The starting design is a 121-residue nanobody (VHH) that sits against a TNase-like domain-containing protein from Alphaproteobacteria, mainly through CDR3, with help from CDR2 and the framework. The target sequence may be just one domain of that protein. Nothing here has been tested in the lab: structures and outcomes alike are computed predictions.

Target sequence: MFSSLILLAAASQCVAYVHDGDTLKRCDGQRLRLALIDAPEVAGSPSCQPRKRTTHWCDNAKGQAAKAALQRFMASGPVTIKYIGQQDFYGRPLVKVIVDGKDAGDYLIARGLARRWAR

Starting nanobody: EVQLLESGGGEVQPGGSLRLSCAASGFTFSFPNMHWYRQAPGKQREWVSTILDNGIASYASSVKGRFTISRDNAKNTLYLQMSSLRAEDTAVYYCAKSRGAFPVEGDETYWGQGTLVTVKP

Structure prediction before any mutation:
């Protein structure tokens, strides 16, 4: 009899695609949020409406570049997805994504394709 | 049922070349991303190369510039062209398919039986 823990662990590590520069989609449809970073939003996003107080980073060209860069990073070697045990405001589990000892968030920030989210 | 059958291994001298093949069957004609791994005697299995469904390839630093991954969708076959072989390339080479799009540790992975490559000292 197989263990439910084994099936759950395998499901949590199956990534279907990169949604955008700070969001992954699991094979079961769950979205994952890269911890402590913010990637640029694409044009037309509801988050990119005229700002009142705090605005999202809106830059369609950099948003597309951030998505592509994360895809290439995750294809460049064995990926470790580390769940930090928290969710964001929208209920997406927060994760760190690591390849060859390098953090995806740090990789994107170094290239100007994401910024550190402190708030 | 997913089946992956590697071939093309053998003995070769340093600086030589080999082409490995992996015949794939038991899944839909939508080709997932495909991988090569290797396991040297007494060592853990290590990632070698990945090819995406759109043809973008990536390589471990130890083989970059010497190995080329490719696929032939008409034949359902994955290839690894190895050149400038070194003694440290001696290993059993495995064809692999992850369930997801990326080679994530802990994801379900389908393995072939492997093909031995020996580079004589």
């Amino acid at each position: 009899m197989f263990s439910s823990l084994i099936l759950l662990a395998a499901a949590s590590q199956c990534v279907a695609y990169v949604h955008d520069g700070d969001t992954l989609k699991r094979c079961d449809g769950q979205r994952l949020r890269l911890a402590l970073i913010d990637a640029p939003e694409v044009a037309g996003s509801p988050s990119c409406q005229p700002r009142k107080r705090t605005t999202h980073w809106c830059d369609n060209a950099k948003g597309q570049a951030a998505k592509a860069a994360l895809q290439r990073f995750m294809a460049s070697g064995p990926v470790t997805i580390k769940y930090i045990g928290q969710q964001d405001f929208y209920g997406r589990p927060l994760v760190k994504v690591i390849v060859d000892g390098k953090d995806a968030g740090d990789y994107l920030i170094a290239r100007g394709l994401a910024r550190r989210w402190a708030r | 049922e997913v089946q992956l059958l590697e071939s093309g291994g053998g003995e070769v001298q340093p600086g030589g070349s080999l082409r490995l093949s992996c015949a794939a069957s038991g899944f839909t004609f939508s080709f997932p991303n495909m991988h090569w791994y290797r396991q040297a005697p007494g060592k853990q299995r290590e990632w070698v190369s990945t090819i995406l469904d759109n043809g973008i390839a990536s390589y471990a630093s130890s083989v970059k510039g010497r190995f080329t991954i490719s696929r032939d969708n008409a034949k359902n076959t994955l290839y690894l062209q190895m050149s400038s072989l070194r003694a440290e390339d001696t290993a059993v080479y495995y064809c692999a398919k992850s369930r997801g799009a990326f080679p994530v540790e802990g994801d379900e992975t389908y393995w072939g039986q492997g093909t031995l490559v020996t580079v004589k000292p």

Numbering runs sequentially along each chain, with no antibody scheme. In the binder's CDR3, Ala101 makes a backbone-to-backbone hydrogen bond with target Val15, while Pro103 and Glu105 pair the same way with Val79 on a target strand. Binder Phe102 lies among target Val15, Tyr17, Val18, Gln71, Met74 and Ala75, and binder Val104 rests against target Gln13, Val79 and Ile81. The binder's Arg99 and Asp107 both meet target Cys14.

From CDR2, Leu52, Ile56 and Ser58 address the target helix carrying Arg72 and Ala75. Framework Trp47 covers target Ser76, Gly77 and Pro78. Each design below makes one substitution in the best design so far.

## Design 1: Gly106→Arg

If Gly106→Arg is introduced, the predicted verdict for binding is a large impairment. This CDR3 glycine only grazes target Gln13, and with arginine there the nanobody can't be placed reliably, so there are no new contacts to read. The loop may need glycine's small size or its freedom to adopt unusual backbone angles. Gly106 stays.

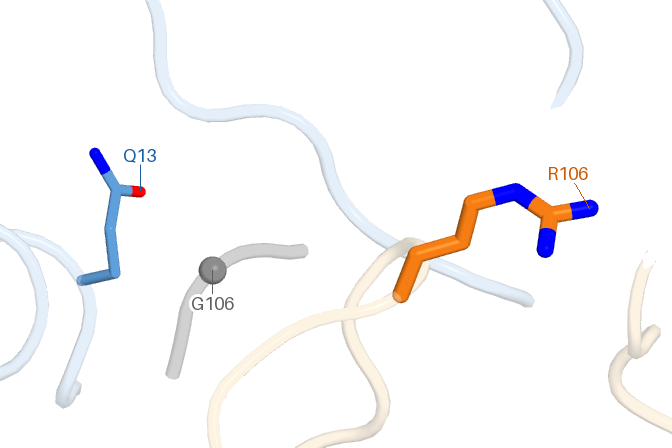
Gly106→Arg laid onto the earlier design's pose near target Gln13, with the old side chain in gray, the new one in orange and target residues in blue. Only one of the repeated predictions is pictured each time, with dashes for its possible hydrogen bonds; the discussion ignores those that don't recur across predictions.

## Design 2: Asp107→Ser

What is modeled here is Asp107→Ser, and it appears to leave binding about the same. The CDR3 aspartate lies against target Gln13 and Cys14. The shorter serine keeps only Gln13, and binder Arg99 also loses its hydrogen bond to the backbone of target Ala10. Those interactions seem dispensable in this setting, but with nothing gained, Asp107 is retained.

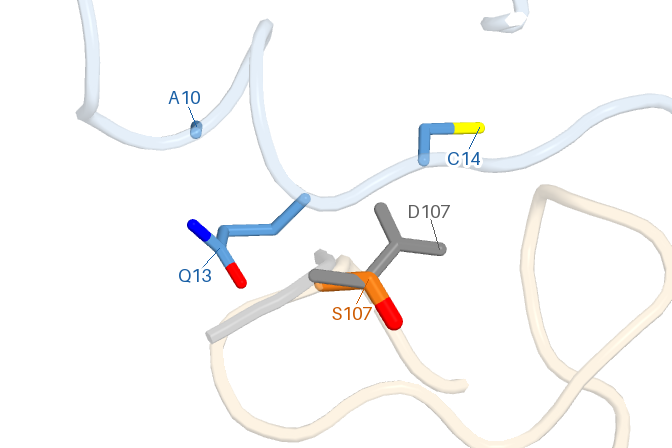
Asp107→Ser with target Ala10, Gln13 and Cys14.

## Design 3: Val104→Leu

The mutant Val104→Leu is predicted to be strongly affinity-reducing. Valine fits against target Gln13, Val79 and Ile81, whereas the leucine version yields no trustworthy complex. Both are hydrophobic, so shape is the likely issue: valine is compact and β-branched, which suits an extended backbone, while leucine carries its bulk farther out. Valine stays.

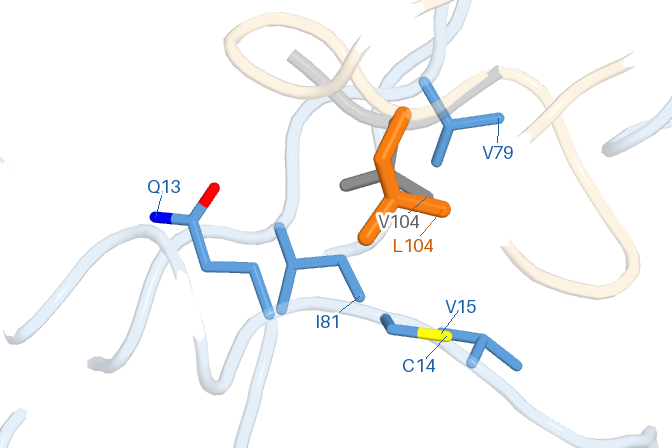
Val104→Leu among target Gln13, Cys14, Val15, Val79 and Ile81.

## Design 4: Gly100→Asn

Let's talk about Gly100→Asn. It badly hurts predicted binding. Gly100 brushes target Cys14, Val15 and Cys27, right beside the backbone bond made by binder Ala101. With asparagine, no dependable binding arrangement emerges. A side chain here plausibly stops CDR3 from approaching closely enough, and the substitution is dropped.

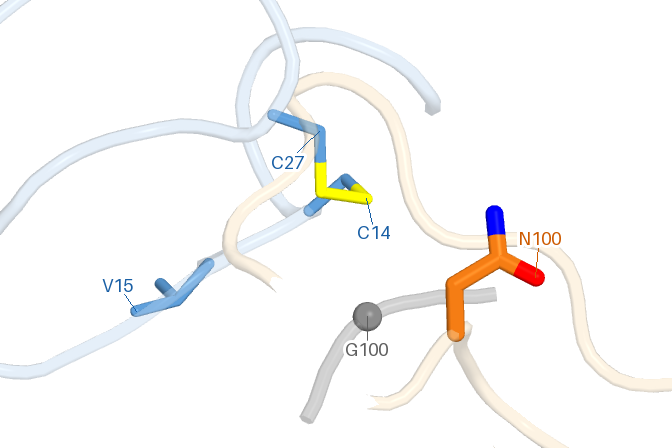
Gly100→Asn overlaid on the earlier design's pose, with target Cys14, Val15 and Cys27.

## Design 5: Pro103→Glu

With Pro103→Glu introduced, the expected result is impaired binding. The backbone hydrogen bond to target Val79 survives, but both neighbors give something up: binder Phe102 loses target Tyr17, and binder Val104 loses its packing against target Val79. A long, charged side chain may sit poorly by this largely nonpolar patch and unsettle the loop. Glutamate isn't carried forward.

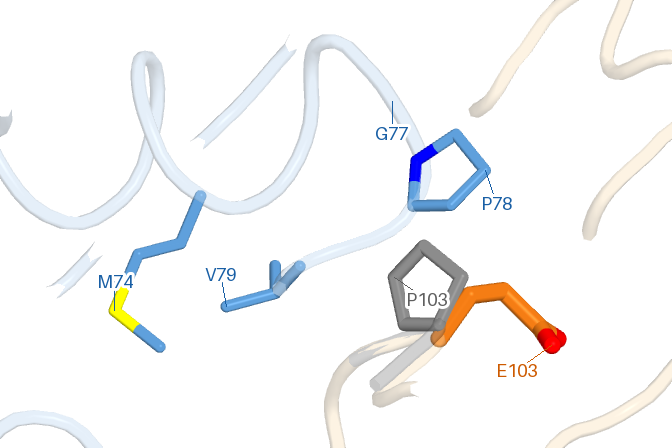
Pro103→Glu beside target Met74, Gly77, Pro78 and Val79.

## Design 6: Arg99→Ser

This time the model has Arg99→Ser, which appears to impair binding. Arginine reaches from CDR3 to hydrogen bond with the backbone of target Ala10 and leans on target Cys14. Serine hardly reaches Cys14, and a new contact between binder Val104 and target Val15 doesn't compensate. Since Design 2 lost the Ala10 bond without evident cost, arginine's packing may be the more important loss. Arg99 stays.

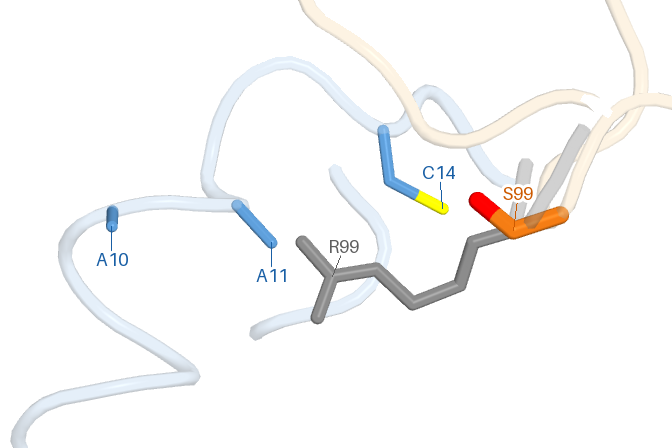
Arg99→Ser with target Ala10, Ala11 and Cys14.

## Design 7: Gly106→Asp

For Gly106→Asp, the computed classification is strongly affinity-reducing. Glycine's light touch on target Gln13 gives way to a complex too uncertain to interpret. Positive and negative side chains have now fared alike here, which points toward size or backbone geometry more than the sign of the charge. Glycine is kept.

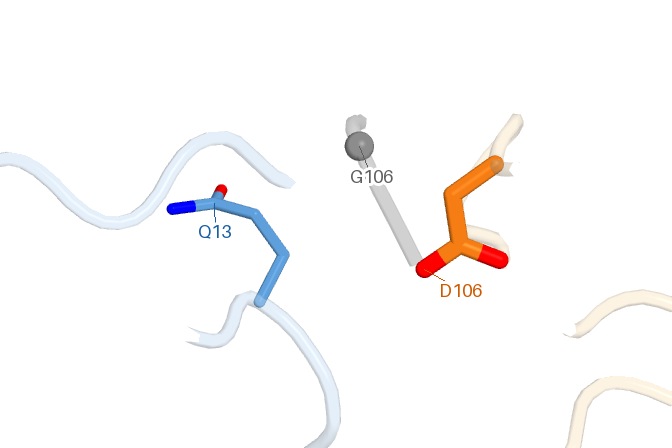
Gly106→Asp next to target Gln13.

## Design 8: Gly100→Phe

Now take Gly100→Phe, which is predicted to hurt binding severely. An aromatic ring might seem a fair match for target Cys14, Val15 and Cys27, which glycine only skims, yet the nanobody finds no convincing placement. Together with the asparagine result, this suggests that the site or the loop's shape can't accommodate a sizable side chain, polar or greasy. Gly100 remains.

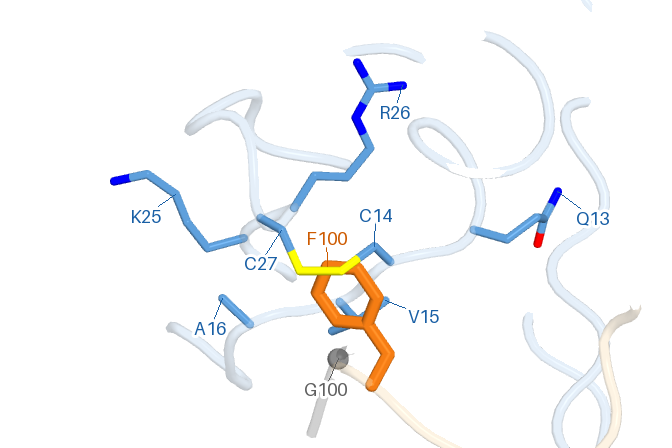
Gly100→Phe laid onto the earlier design's pose, with target residues including Cys14, Val15 and Cys27.

## Design 9: Phe102→Tyr

If Phe102→Tyr goes in, the predicted verdict is essentially no change. Tyrosine contacts the same target residues as phenylalanine: Val15, Tyr17, Val18, Gln71, Met74 and Ala75. The shared ring presumably does the work in this mostly hydrophobic pocket, with the hydroxyl tolerated but adding little. Phenylalanine is kept.

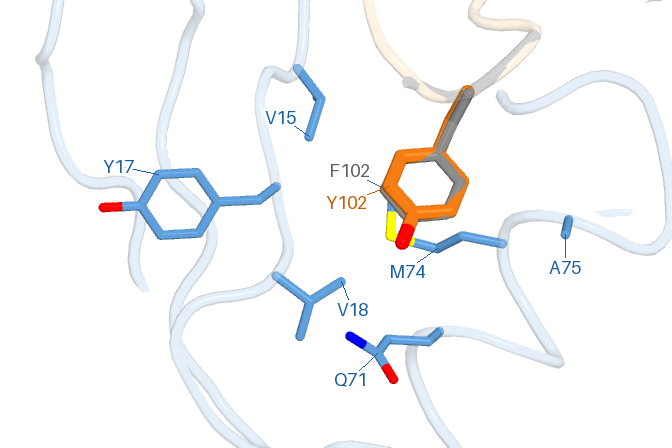
Phe102→Tyr among target Val15, Tyr17, Val18, Gln71, Met74 and Ala75.

## Design 10: Ser58→His

The substitution modeled here is Ser58→His, and it appears to weaken binding. This CDR2 serine hydrogen bonds to the backbone of target Ala75, near the end of a helix. Histidine just rests against that residue. Either the missing bond or the added bulk could be responsible, and this design alone can't separate them. Histidine is set aside.

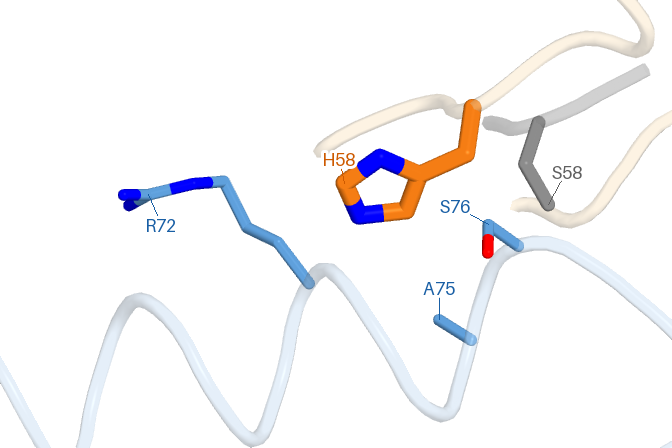
Ser58→His facing target Arg72, Ala75 and Ser76.

## Design 11: Phe102→Trp

Phe102→Trp is classed as strongly affinity-reducing in the prediction. Phenylalanine nestles between the target's Val15 to Val18 stretch and the helix bearing Met74, but tryptophan leaves no reliable bound structure. Given that tyrosine is accepted, the pocket probably fits a single ring and is too tight for the wider indole. The starting design is still the best design so far.

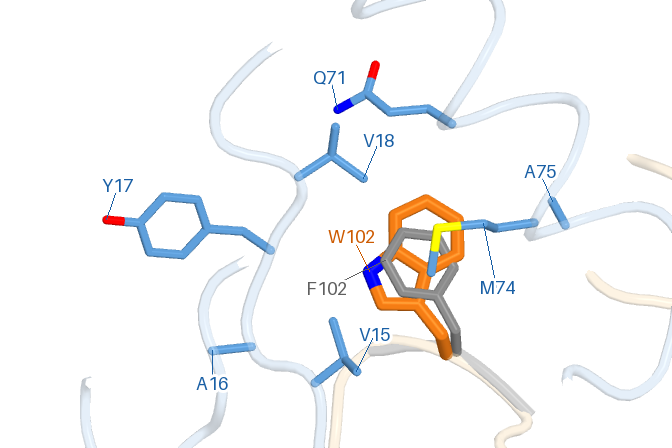
Phe102→Trp with target residues including Val15, Tyr17, Val18 and Met74.

## Design 12: Pro103→Ala

Let's look at Pro103→Ala. It helps predicted binding. Alanine keeps the backbone bond to target Val79, while binder Phe102 loses target Tyr17. Glutamate lost that contact too, so Tyr17 is unlikely to explain its penalty. Unlike glutamate, alanine preserves binder Val104's packing against target Val79.

No new contact explains the gain. Perhaps a small, uncharged residue without proline's ring lets the backbone settle more comfortably along the target strand. Ala103 is carried forward in the new best design so far.

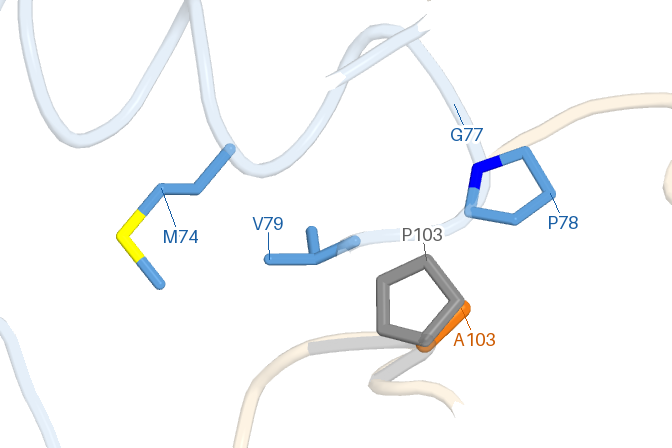
Pro103→Ala beside target Met74, Gly77, Pro78 and Val79.

## Design 13: Ser98→Ala

If Ser98→Ala is added, the computed verdict is impairment. Neither residue makes a consistent contact with the target, so the interface doesn't explain this one. The hydroxyl might support the base of CDR3 from within the nanobody, but that is a guess. Ser98 stays.

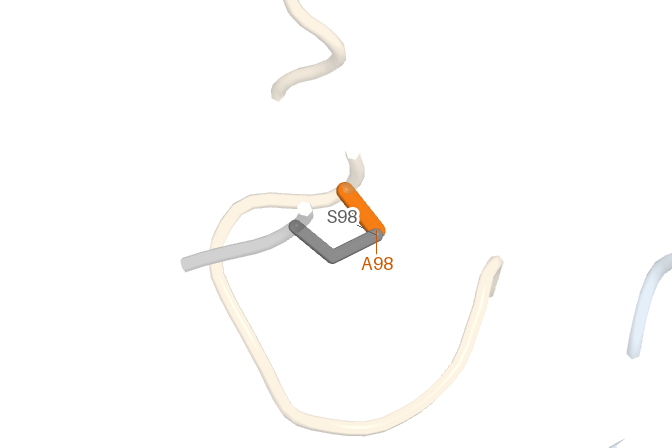
Ser98→Ala, with no target residue close enough to be drawn.

## Design 14: Ser58→Gly

What is modeled next is Ser58→Gly, and it appears to enhance binding. Glycine gives up the hydrogen bond to target Ala75 and only skims Ala75 and Ser76. Elsewhere, binder Asn54 gains a hydrogen bond to target Gln71, while binder Phe102 loses contact with target Gln71 and Ala75.

Removing the side chain may let CDR2 reseat against the helix. Histidine and glycine both forfeit serine's bond with opposite outcomes, so bulk now looks like the better explanation for histidine's penalty. Gly58 joins Ala103 in the best design so far.

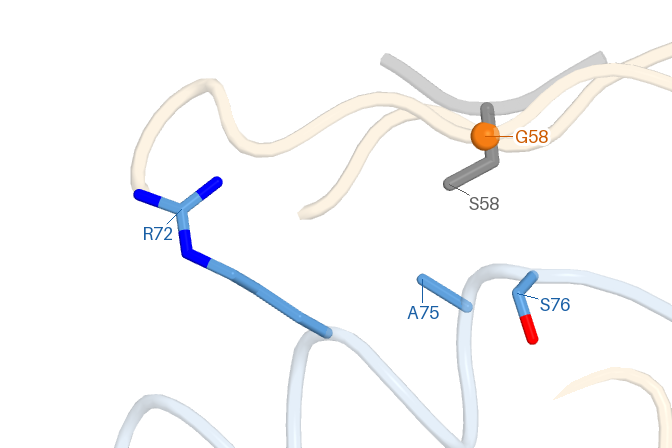
Ser58→Gly facing target Arg72, Ala75 and Ser76.

## Design 15: Asp107→Asn

The mutant Asp107→Asn is predicted to be affinity-reducing. Both side chains lie against target Gln13 and Cys14, so the contacts offer no explanation. Lost charge isn't a complete answer either, because neutral serine was tolerated, although in the starting background. Asp107 is retained.

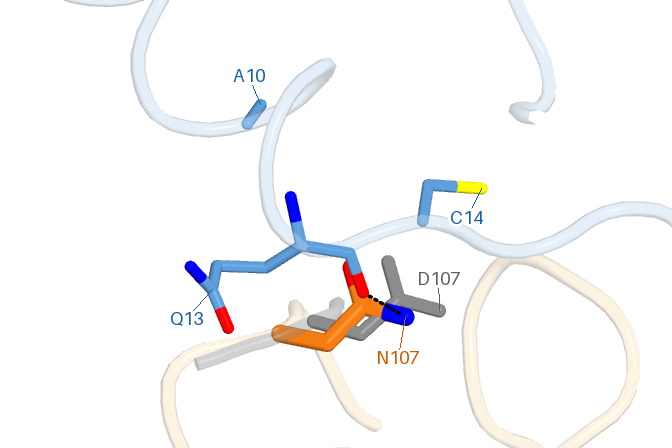
Asp107→Asn with target Ala10, Gln13 and Cys14.

## Design 16: Glu105→Ile

Let's talk about Glu105→Ile. It helps modeled binding. In the best design so far, glutamate's only steady contact is its backbone bond with target Val79. Isoleucine keeps that bond and adds packing against target Pro78 and Val79. A nonpolar, β-branched side chain likely suits both that surface and the strand-like pairing. Ile105 is kept.

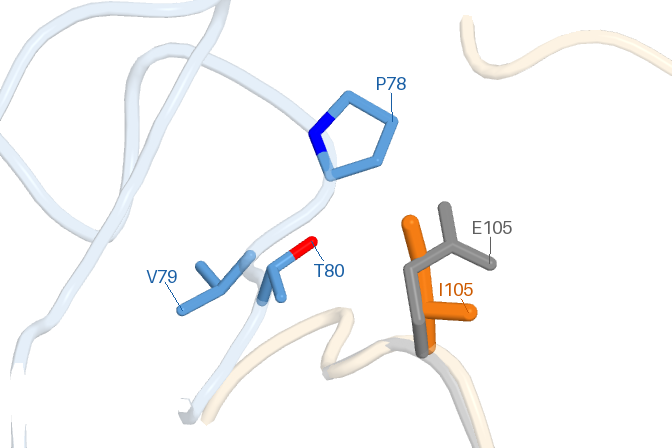
Glu105→Ile alongside target Pro78, Val79 and Thr80.

## The resulting nanobody

The best design overall combines Ser58→Gly, Pro103→Ala and Glu105→Ile. It is predicted to bind far better than the start, and its interface is modeled with confidence.

Final sequence: EVQLLESGGGEVQPGGSLRLSCAASGFTFSFPNMHWYRQAPGKQREWVSTILDNGIAGYASSVKGRFTISRDNAKNTLYLQMSSLRAEDTAVYYCAKSRGAFAVIGDETYWGQGTLVTVKP

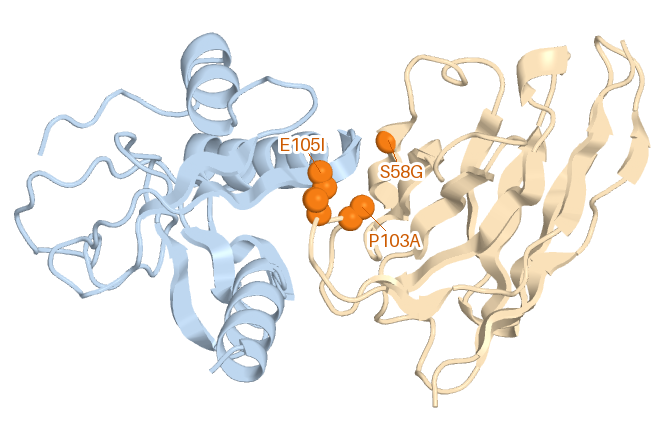
The whole final complex, with the target in pale blue, the binder in pale orange and the side chains that differ from the start as orange spheres.

## What this target wants

The predictions favor a CDR3 that pairs backbone to backbone with the target, through binder position 101 to target Val15 and positions 103 and 105 to target Val79. Along that stretch, they prefer nonpolar side chains of particular sizes: a single aromatic ring at 102 against target Val15, Val18 and Met74, a small alanine at 103, valine at 104, and isoleucine at 105 over target Pro78 and Val79.

Around this core, they favor the binder's long Arg99 against target Cys14 and aspartate at 107, with serine tolerated there in the starting design. In CDR2, glycine does best of the residues tried at 58, accompanied by a bond from binder Asn54 to target Gln71. Binder Trp47, Thr50, Leu52 and Ile56 complete the modeled interface, though none was varied.

The largest predicted losses come from replacing binder Gly100 or Gly106 and from enlarging Phe102 to tryptophan or Val104 to leucine. The predictions also argue against histidine at 58, alanine at 98, serine at 99, glutamate at 103 and asparagine at 107. Ser98 and the two CDR3 glycines make little or no contact with the target, yet the predictions favor keeping all three.